A surface that mixes hydrocarbon with charge sets a binder two tasks at once: it must cover the nonpolar groups, and it must compensate any polar group that it deprives of water. The site considered here, on transcription elongation factor GreA, is such a surface. Its strands, short helices and loops place isoleucines, prolines and aromatic rings among serines and acidic side chains.

The target has this sequence: MSKQNDFYLTKEGLAELEAELKDLKENKRKEVAAALKEAKEFGDLSENTDWDDAKSRQLFIEGRISELENILKHAKVIEGVSGDIISVGSTVDVEIEDGKHTFQIVGSTEADPDQGKISDESPIGKALLGKKVGEHAEVEIPAGITTYKVVKIK

The starting binder is a helical miniprotein of 75 residues: SELERLIKLAIELETEFVKKFNKFEAKAKSKEDKKLVKKIKKKYLHYMFRFYMSLKRKYALRFIKFLEEMIELLN

Structure prediction before any mutation:
Amino acid sequence: MSKQNDFYLTKEGLAELEAELKDLKENKRKEVAAALKEAKEFGDLSENTDWDDAKSRQLFIEGRISELENILKHAKVIEGVSGDIISVGSTVDVEIEDGKHTFQIVGSTEADPDQGKISDESPIGKALLGKKVGEHAEVEIPAGITTYKVVKIK
Amino acid sequence: SELERLIKLAIELETEFVKKFNKFEAKAKSKEDKKLVKKIKKKYLHYMFRFYMSLKRKYALRFIKFLEEMIELLN
Repeated sequence: MSKQNDFYLTKEGLAELEAELKDLKENKRKEVAAALKEAKEFGDLSENTDWDDAKSRQLFIEGRISELENILKHAKVIEGVSGDIISVGSTVDVEIEDGKHTFQIVGSTEADPDQGKISDESPIGKALLGKKVGEHAEVEIPAGITTYKVVKIK
Repeated sequence: SELERLIKLAIELETEFVKKFNKFEAKAKSKEDKKLVKKIKKKYLHYMFRFYMSLKRKYALRFIKFLEEMIELLN
């Protein structure tokens, strides 16, 4: 991805990411620094698996911090009426061709369809944003039009 | 831009796949051919939904691989 994109979040979604970033910076970063220091003090005579484990955790933590800082720097809060329209952070039940599914609308960096998290910037996510229970979201693809009926907004 | 290229490629391959699949489906008469039509359609929906729900590299690559395999199979 070579261009900066805005990230759309609800107030609740923003607060969740801010809390995660705070925990990473104030707690997890310190925990892994302590683990690295301890592993260094004991690892002189053989392969140091504690160092490798701590280093791997450090890389994950620093990567996640960088990602969250970028999201929050470019975040735009979507104003919505609680519980009656789909917004970023909403969990929705939809009916599609192969049955009923539950999805959470999230920012593009958090999207993972295998875990039921769909991107607010994706065609399906965009089509769902702003819909109410009983409404349909439609996406045109080469195979035709795919339709998502909103059954419930949690 | 590399992600944009993958997305464009996926959609181009999908367009070709749909043409070939529709021809195969229209000619499918045997029980074996109809069973294959069902299997391909089920797999297509699986990969297609995940691609269009995320537009991420991981899911674009999975969709592309599936489409390329099916285009070859349906030749």

None of these binders has been made or assayed, and all structures and outcomes are computed. Each mutant is built from, and compared with, the working design, meaning the best one so far. At first this is the starting binder, which the model cannot place reliably on GreA.

The first mutant carries Met53Phe in the binder's second helix, where the methionine has no assignable contacts. Per the model, the change probably impairs recognition of the target, and it is dropped. A rigid ring replaces a flexible thioether chain, but with neither binder securely placed, no particular clash can be blamed.

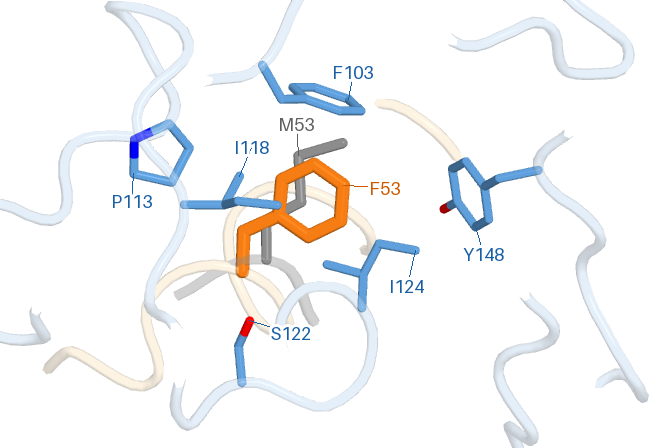
Met53Phe, with the old side chain in gray, the new one in orange, and target residues including Phe103, Ile118 and Tyr148 in blue. Dashes in these pictures mark polar contacts in a single prediction; some don't hold up in repeat predictions, and the text doesn't count them.

Ser1Lys puts a long cationic side chain at the binder's amino terminus, where the serine has no known partner. The predicted consequence is weakened binding, so serine stays. The binding geometry remains uncertain and offers no explanation.

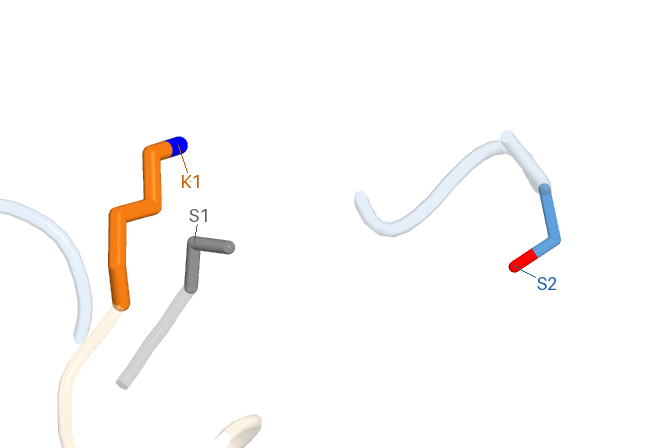
Ser1Lys, with target Ser2.

Glu14Ala removes a carboxylate, whose contacts are likewise undefined, from the first helix. Weaker binding is computed, and the glutamate is retained. Alanine generally suits a helix, but that advantage appears insufficient here, and the mutant finds no settled orientation.

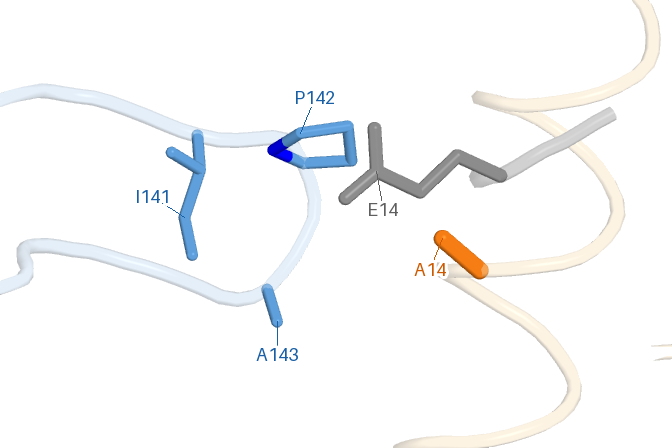
Glu14Ala, with target Ile141, Pro142 and Ala143.

Tyr52Ile exchanges a second-helix phenol, with no established partner, for a branched aliphatic group. When this change goes into the binder, predicted affinity falls, and it is set aside. The complex is still unresolved; lost aromatic surface is one possible cause.

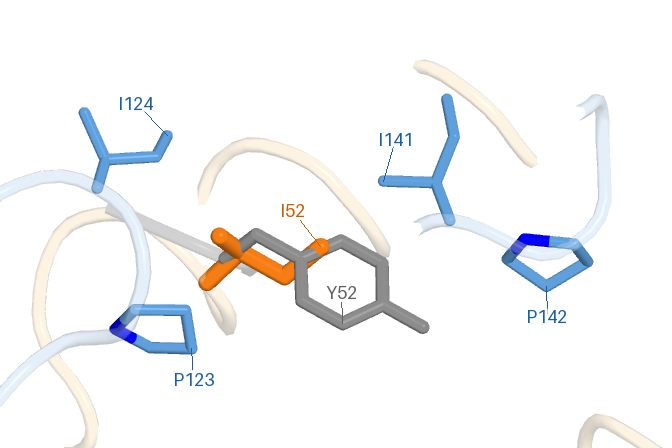
Tyr52Ile, with target Pro123, Ile124, Ile141 and Pro142.

Leu3Phe enlarges a nonpolar residue near the start of the first helix, again with no contacts to go on. Modelled engagement of the target wanes, and leucine remains. No dependable structure of the complex emerges to show why.

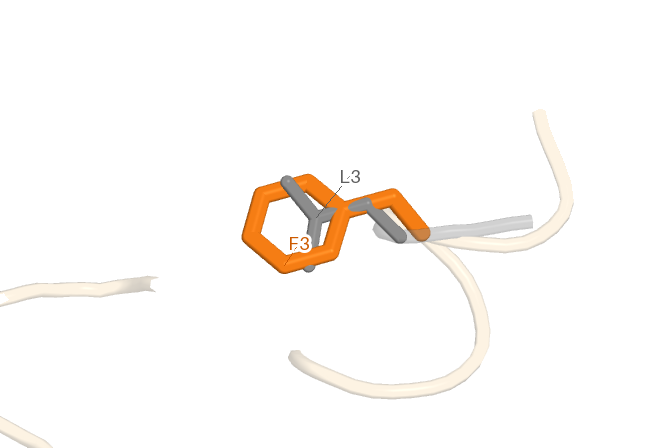
Leu3Phe, with the old binder laid onto the new pose and no target residue near enough to draw.

Tyr52Leu offers a different aliphatic replacement for the tyrosine, whose partners are still undefined. The model suggests that this probably impairs recognition, and the tyrosine is kept. Placement remains doubtful. Since leucine fits helices better than isoleucine does, yet both lose ground, the missing phenol is a likelier common cause than the pattern of branching.

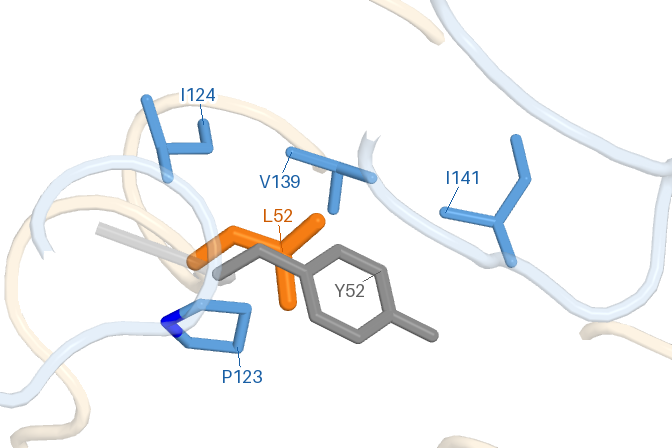
Tyr52Leu, with the old binder laid onto the new pose beside target Pro123, Ile124, Val139 and Ile141.

Leu45Lys replaces a second-helix hydrocarbon side chain, of undetermined contacts, with one ending in an ammonium group. The predicted consequence is greatly strengthened binding, and this mutant becomes the working design. The binder now takes a well-defined position, in which its Lys45 forms a salt bridge with target Glu97. Leucine cannot pair with a carboxylate, so the new bridge plausibly helps select one orientation from many.

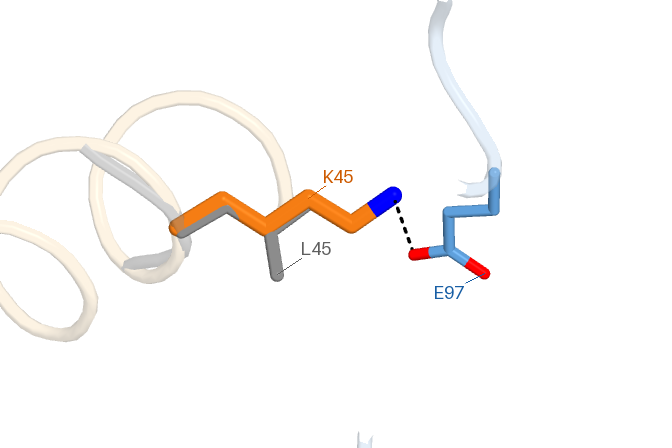
Leu45Lys, with the old binder laid onto the new pose beside target Glu97.

Ile11Leu moves a methyl branch in a first-helix residue that only grazes target Pro142. Much weaker binding is computed, and isoleucine stays. The mutant can no longer be placed with confidence. So light a contact hardly explains the loss; isoleucine's shape may matter to packing within the binder.

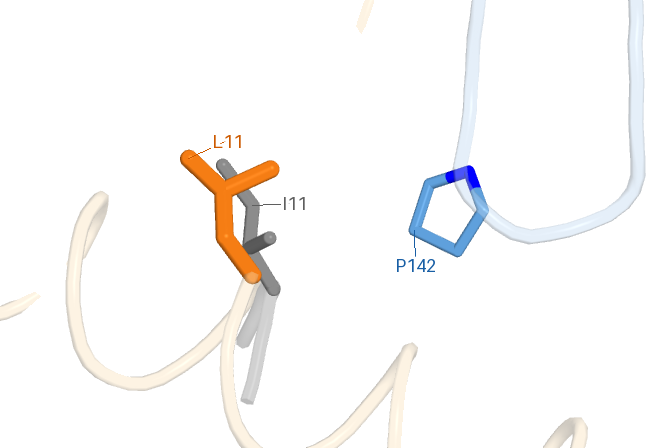
Ile11Leu, with target Pro142.

Arg50Asn shortens and neutralizes a second-helix residue that lies against target Pro113 and forms a salt bridge with target Asp114. With this change, predicted affinity falls steeply, and the working design stands. The defined binding mode disappears, probably because asparagine has neither the charge for the aspartate nor the length to cover the proline.

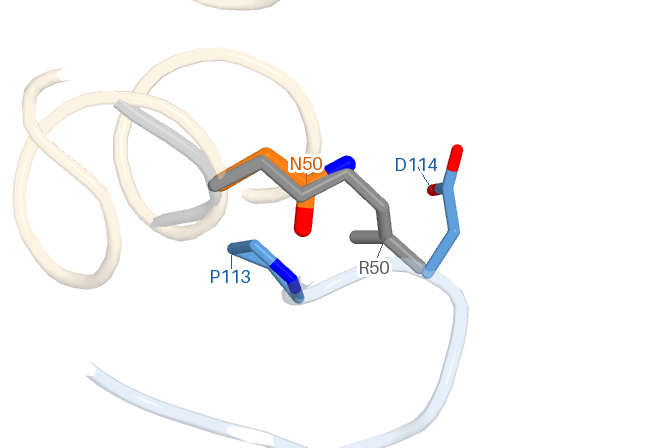
Arg50Asn, laid onto the earlier design's pose beside target Pro113 and Asp114.

Arg50Gln substitutes a longer amide for the same arginine, the partner of target Pro113 and Asp114. Modelled engagement wanes sharply, and arginine is again retained. No reliable contacts survive. An extra methylene is no remedy, which suggests a need for the positive charge or for arginine's full reach.

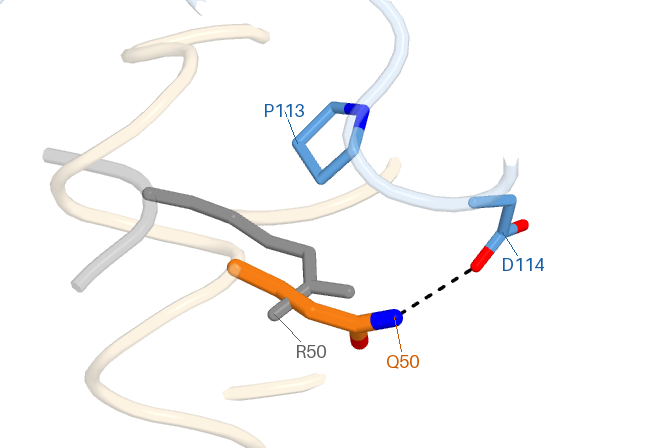
Arg50Gln, with target Pro113 and Asp114.

The next mutant combines Ser1Asn, His46Phe and Phe49Thr. Neither the terminal serine nor the second-helix histidine touches GreA consistently, whereas binder Phe49, a turn further along, rests against target Ile96 and Tyr148. Per the model, the combination probably enhances recognition, and all three changes enter the working design. Asn1 and Phe46 make no lasting target contact, and Thr49 just brushes target Ile124 and Tyr148. A smaller residue at position 49 may let the helix seat better, but no single change can be credited.

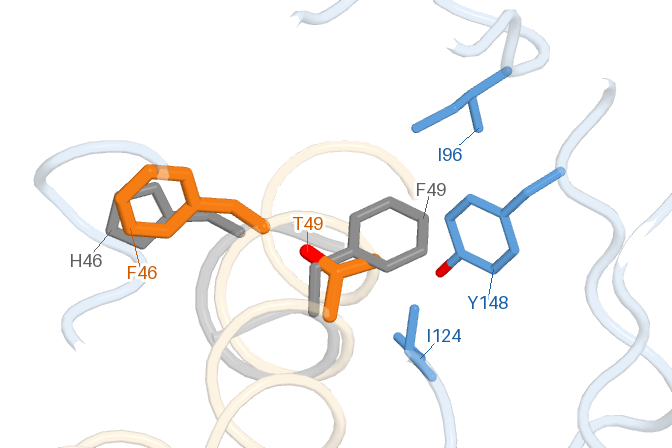
Phe49Thr and His46Phe, with target Ile96, Ile124 and Tyr148.

Arg50Leu puts pure hydrocarbon in place of the arginine, which still meets target Pro113 and Asp114. The expected consequence is severely weakened binding, and the change is discarded. The binder loses its defined position. Leucine could in principle cover a proline, but like both amides it cannot form an ion pair, so the lost salt bridge is a reasonable explanation for all three.

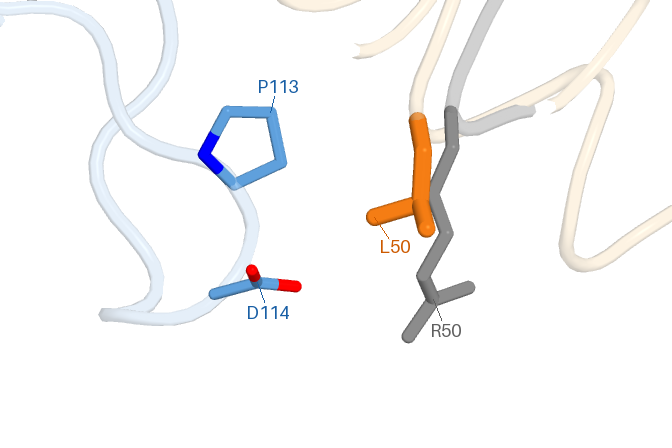
Arg50Leu, with target Pro113 and Asp114.

Tyr44Asp replaces a second-helix ring that leans on target Ala143 with a short acid. Far weaker binding is computed, so tyrosine remains. No trustworthy arrangement is found for the mutant. Aspartate presumably gives up the nonpolar contact while adding a charge that is costly to desolvate.

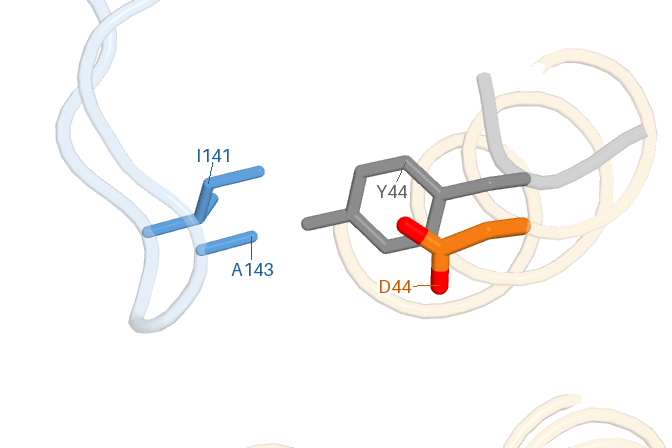
Tyr44Asp, with target Ile141 and Ala143.

Thr49Pro alters the second-helix residue that skims target Ile124 and Tyr148. When proline goes in, predicted affinity rises, and the change joins the working design. Pro49 touches the same two residues just as lightly, so the contacts do not explain the gain. Proline lacks an amide hydrogen and often bends a helix; here a bend might present neighboring side chains more favorably.

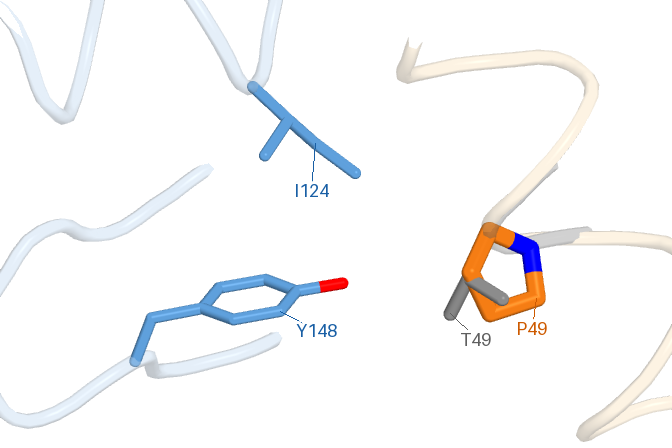
Thr49Pro, with target Ile124 and Tyr148.

Lys34Ile removes a charge earlier in the second helix, where the lysine has no persistent contact with GreA. Modelled engagement is essentially unchanged, and the working design keeps its lysine. Isoleucine finds no regular partner either, consistent with a position outside the interface.

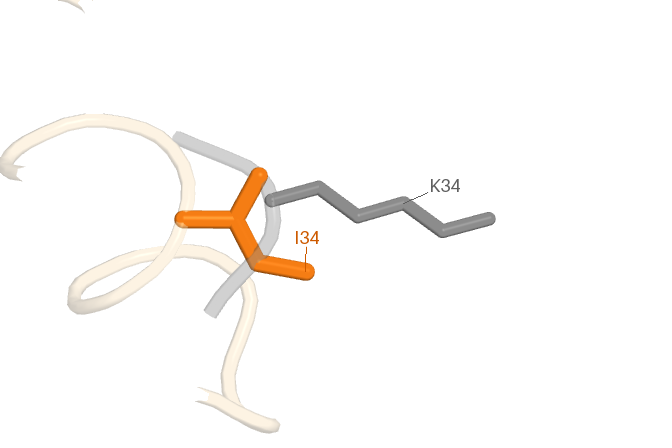
Lys34Ile, with no target residue near enough to draw.

Glu14Ser, Val18Leu and Tyr44Phe are made together. In the binder's first helix, Glu14 lies against target Pro142 and Val18 against target Pro142 and Ala143; binder Tyr44 meets the same alanine from the second helix. Per the model, the combination probably impairs recognition severely, and none of it is carried forward. The complex loses its definition. Shortening one side chain, enlarging another and removing a hydroxyl may spoil the fit around this target loop, although the three effects cannot be separated.

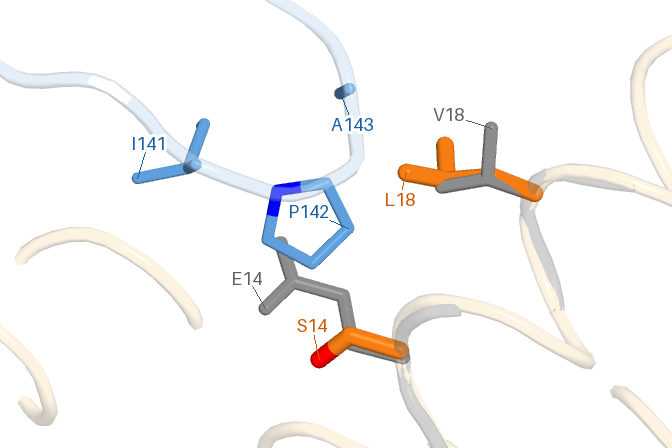
Val18Leu and Glu14Ser, laid onto the earlier design's pose beside target Ile141, Pro142 and Ala143.

The best design overall carries Ser1Asn, Leu45Lys, His46Phe and Phe49Pro, the last reached by way of threonine. It is predicted to bind far better than the starting binder, through a confidently modelled interface.

Its sequence is: NELERLIKLAIELETEFVKKFNKFEAKAKSKEDKKLVKKIKKKYKFYMPRFYMSLKRKYALRFIKFLEEMIELLN

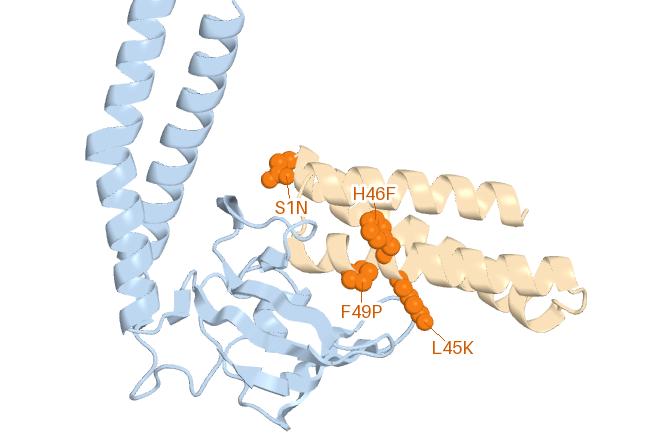
The final complex, with the target in pale blue, the binder in pale orange, and side chains that differ from the start as orange spheres.

For this site on GreA, the predictions favor a nonpolar center flanked by cations that can reach the target's acids. At the center, binder Met53 nestles among target Phe103, Pro113, Ile118, Ile124 and Tyr148, while binder Tyr52 covers target Pro123, Ile124 and Ile141. The backbone of this pair also makes hydrogen bonds to target Ser119, Ser122 and Ile124. Methionine and tyrosine are preferred there, though alternatives were tried only before the binder had a defined position. Binder Met48, Ser54 and Leu55 extend the packing to target Ile141, Pro113 and Pro123, respectively.

On one flank, the predictions favor lysine at binder position 45 to pair with target Glu97, and the retention of binder Glu14, Val18 and Tyr44 around target Pro142 and Ala143. On the other, they favor arginine at position 50 for target Pro113 and Asp114. Binder Lys58 and Arg62 form further salt bridges to that aspartate, binder Tyr59 hydrogen-bonds to target Asp112 and Asp114, and binder Lys56 to the backbone of target Ser108, Thr109 and Ala111, although no mutant tests these four. At position 49, a light contact from proline suffices.

The changes to avoid, on this computed evidence, are a neutral residue at position 50, a short acid at 44, an aliphatic replacement at 52, phenylalanine at 53, and simultaneous reshaping of the side chains around the target's Pro142 loop. Binder Ile11 is also best left in place, since even a marginal contact does not guarantee that a residue is free to vary.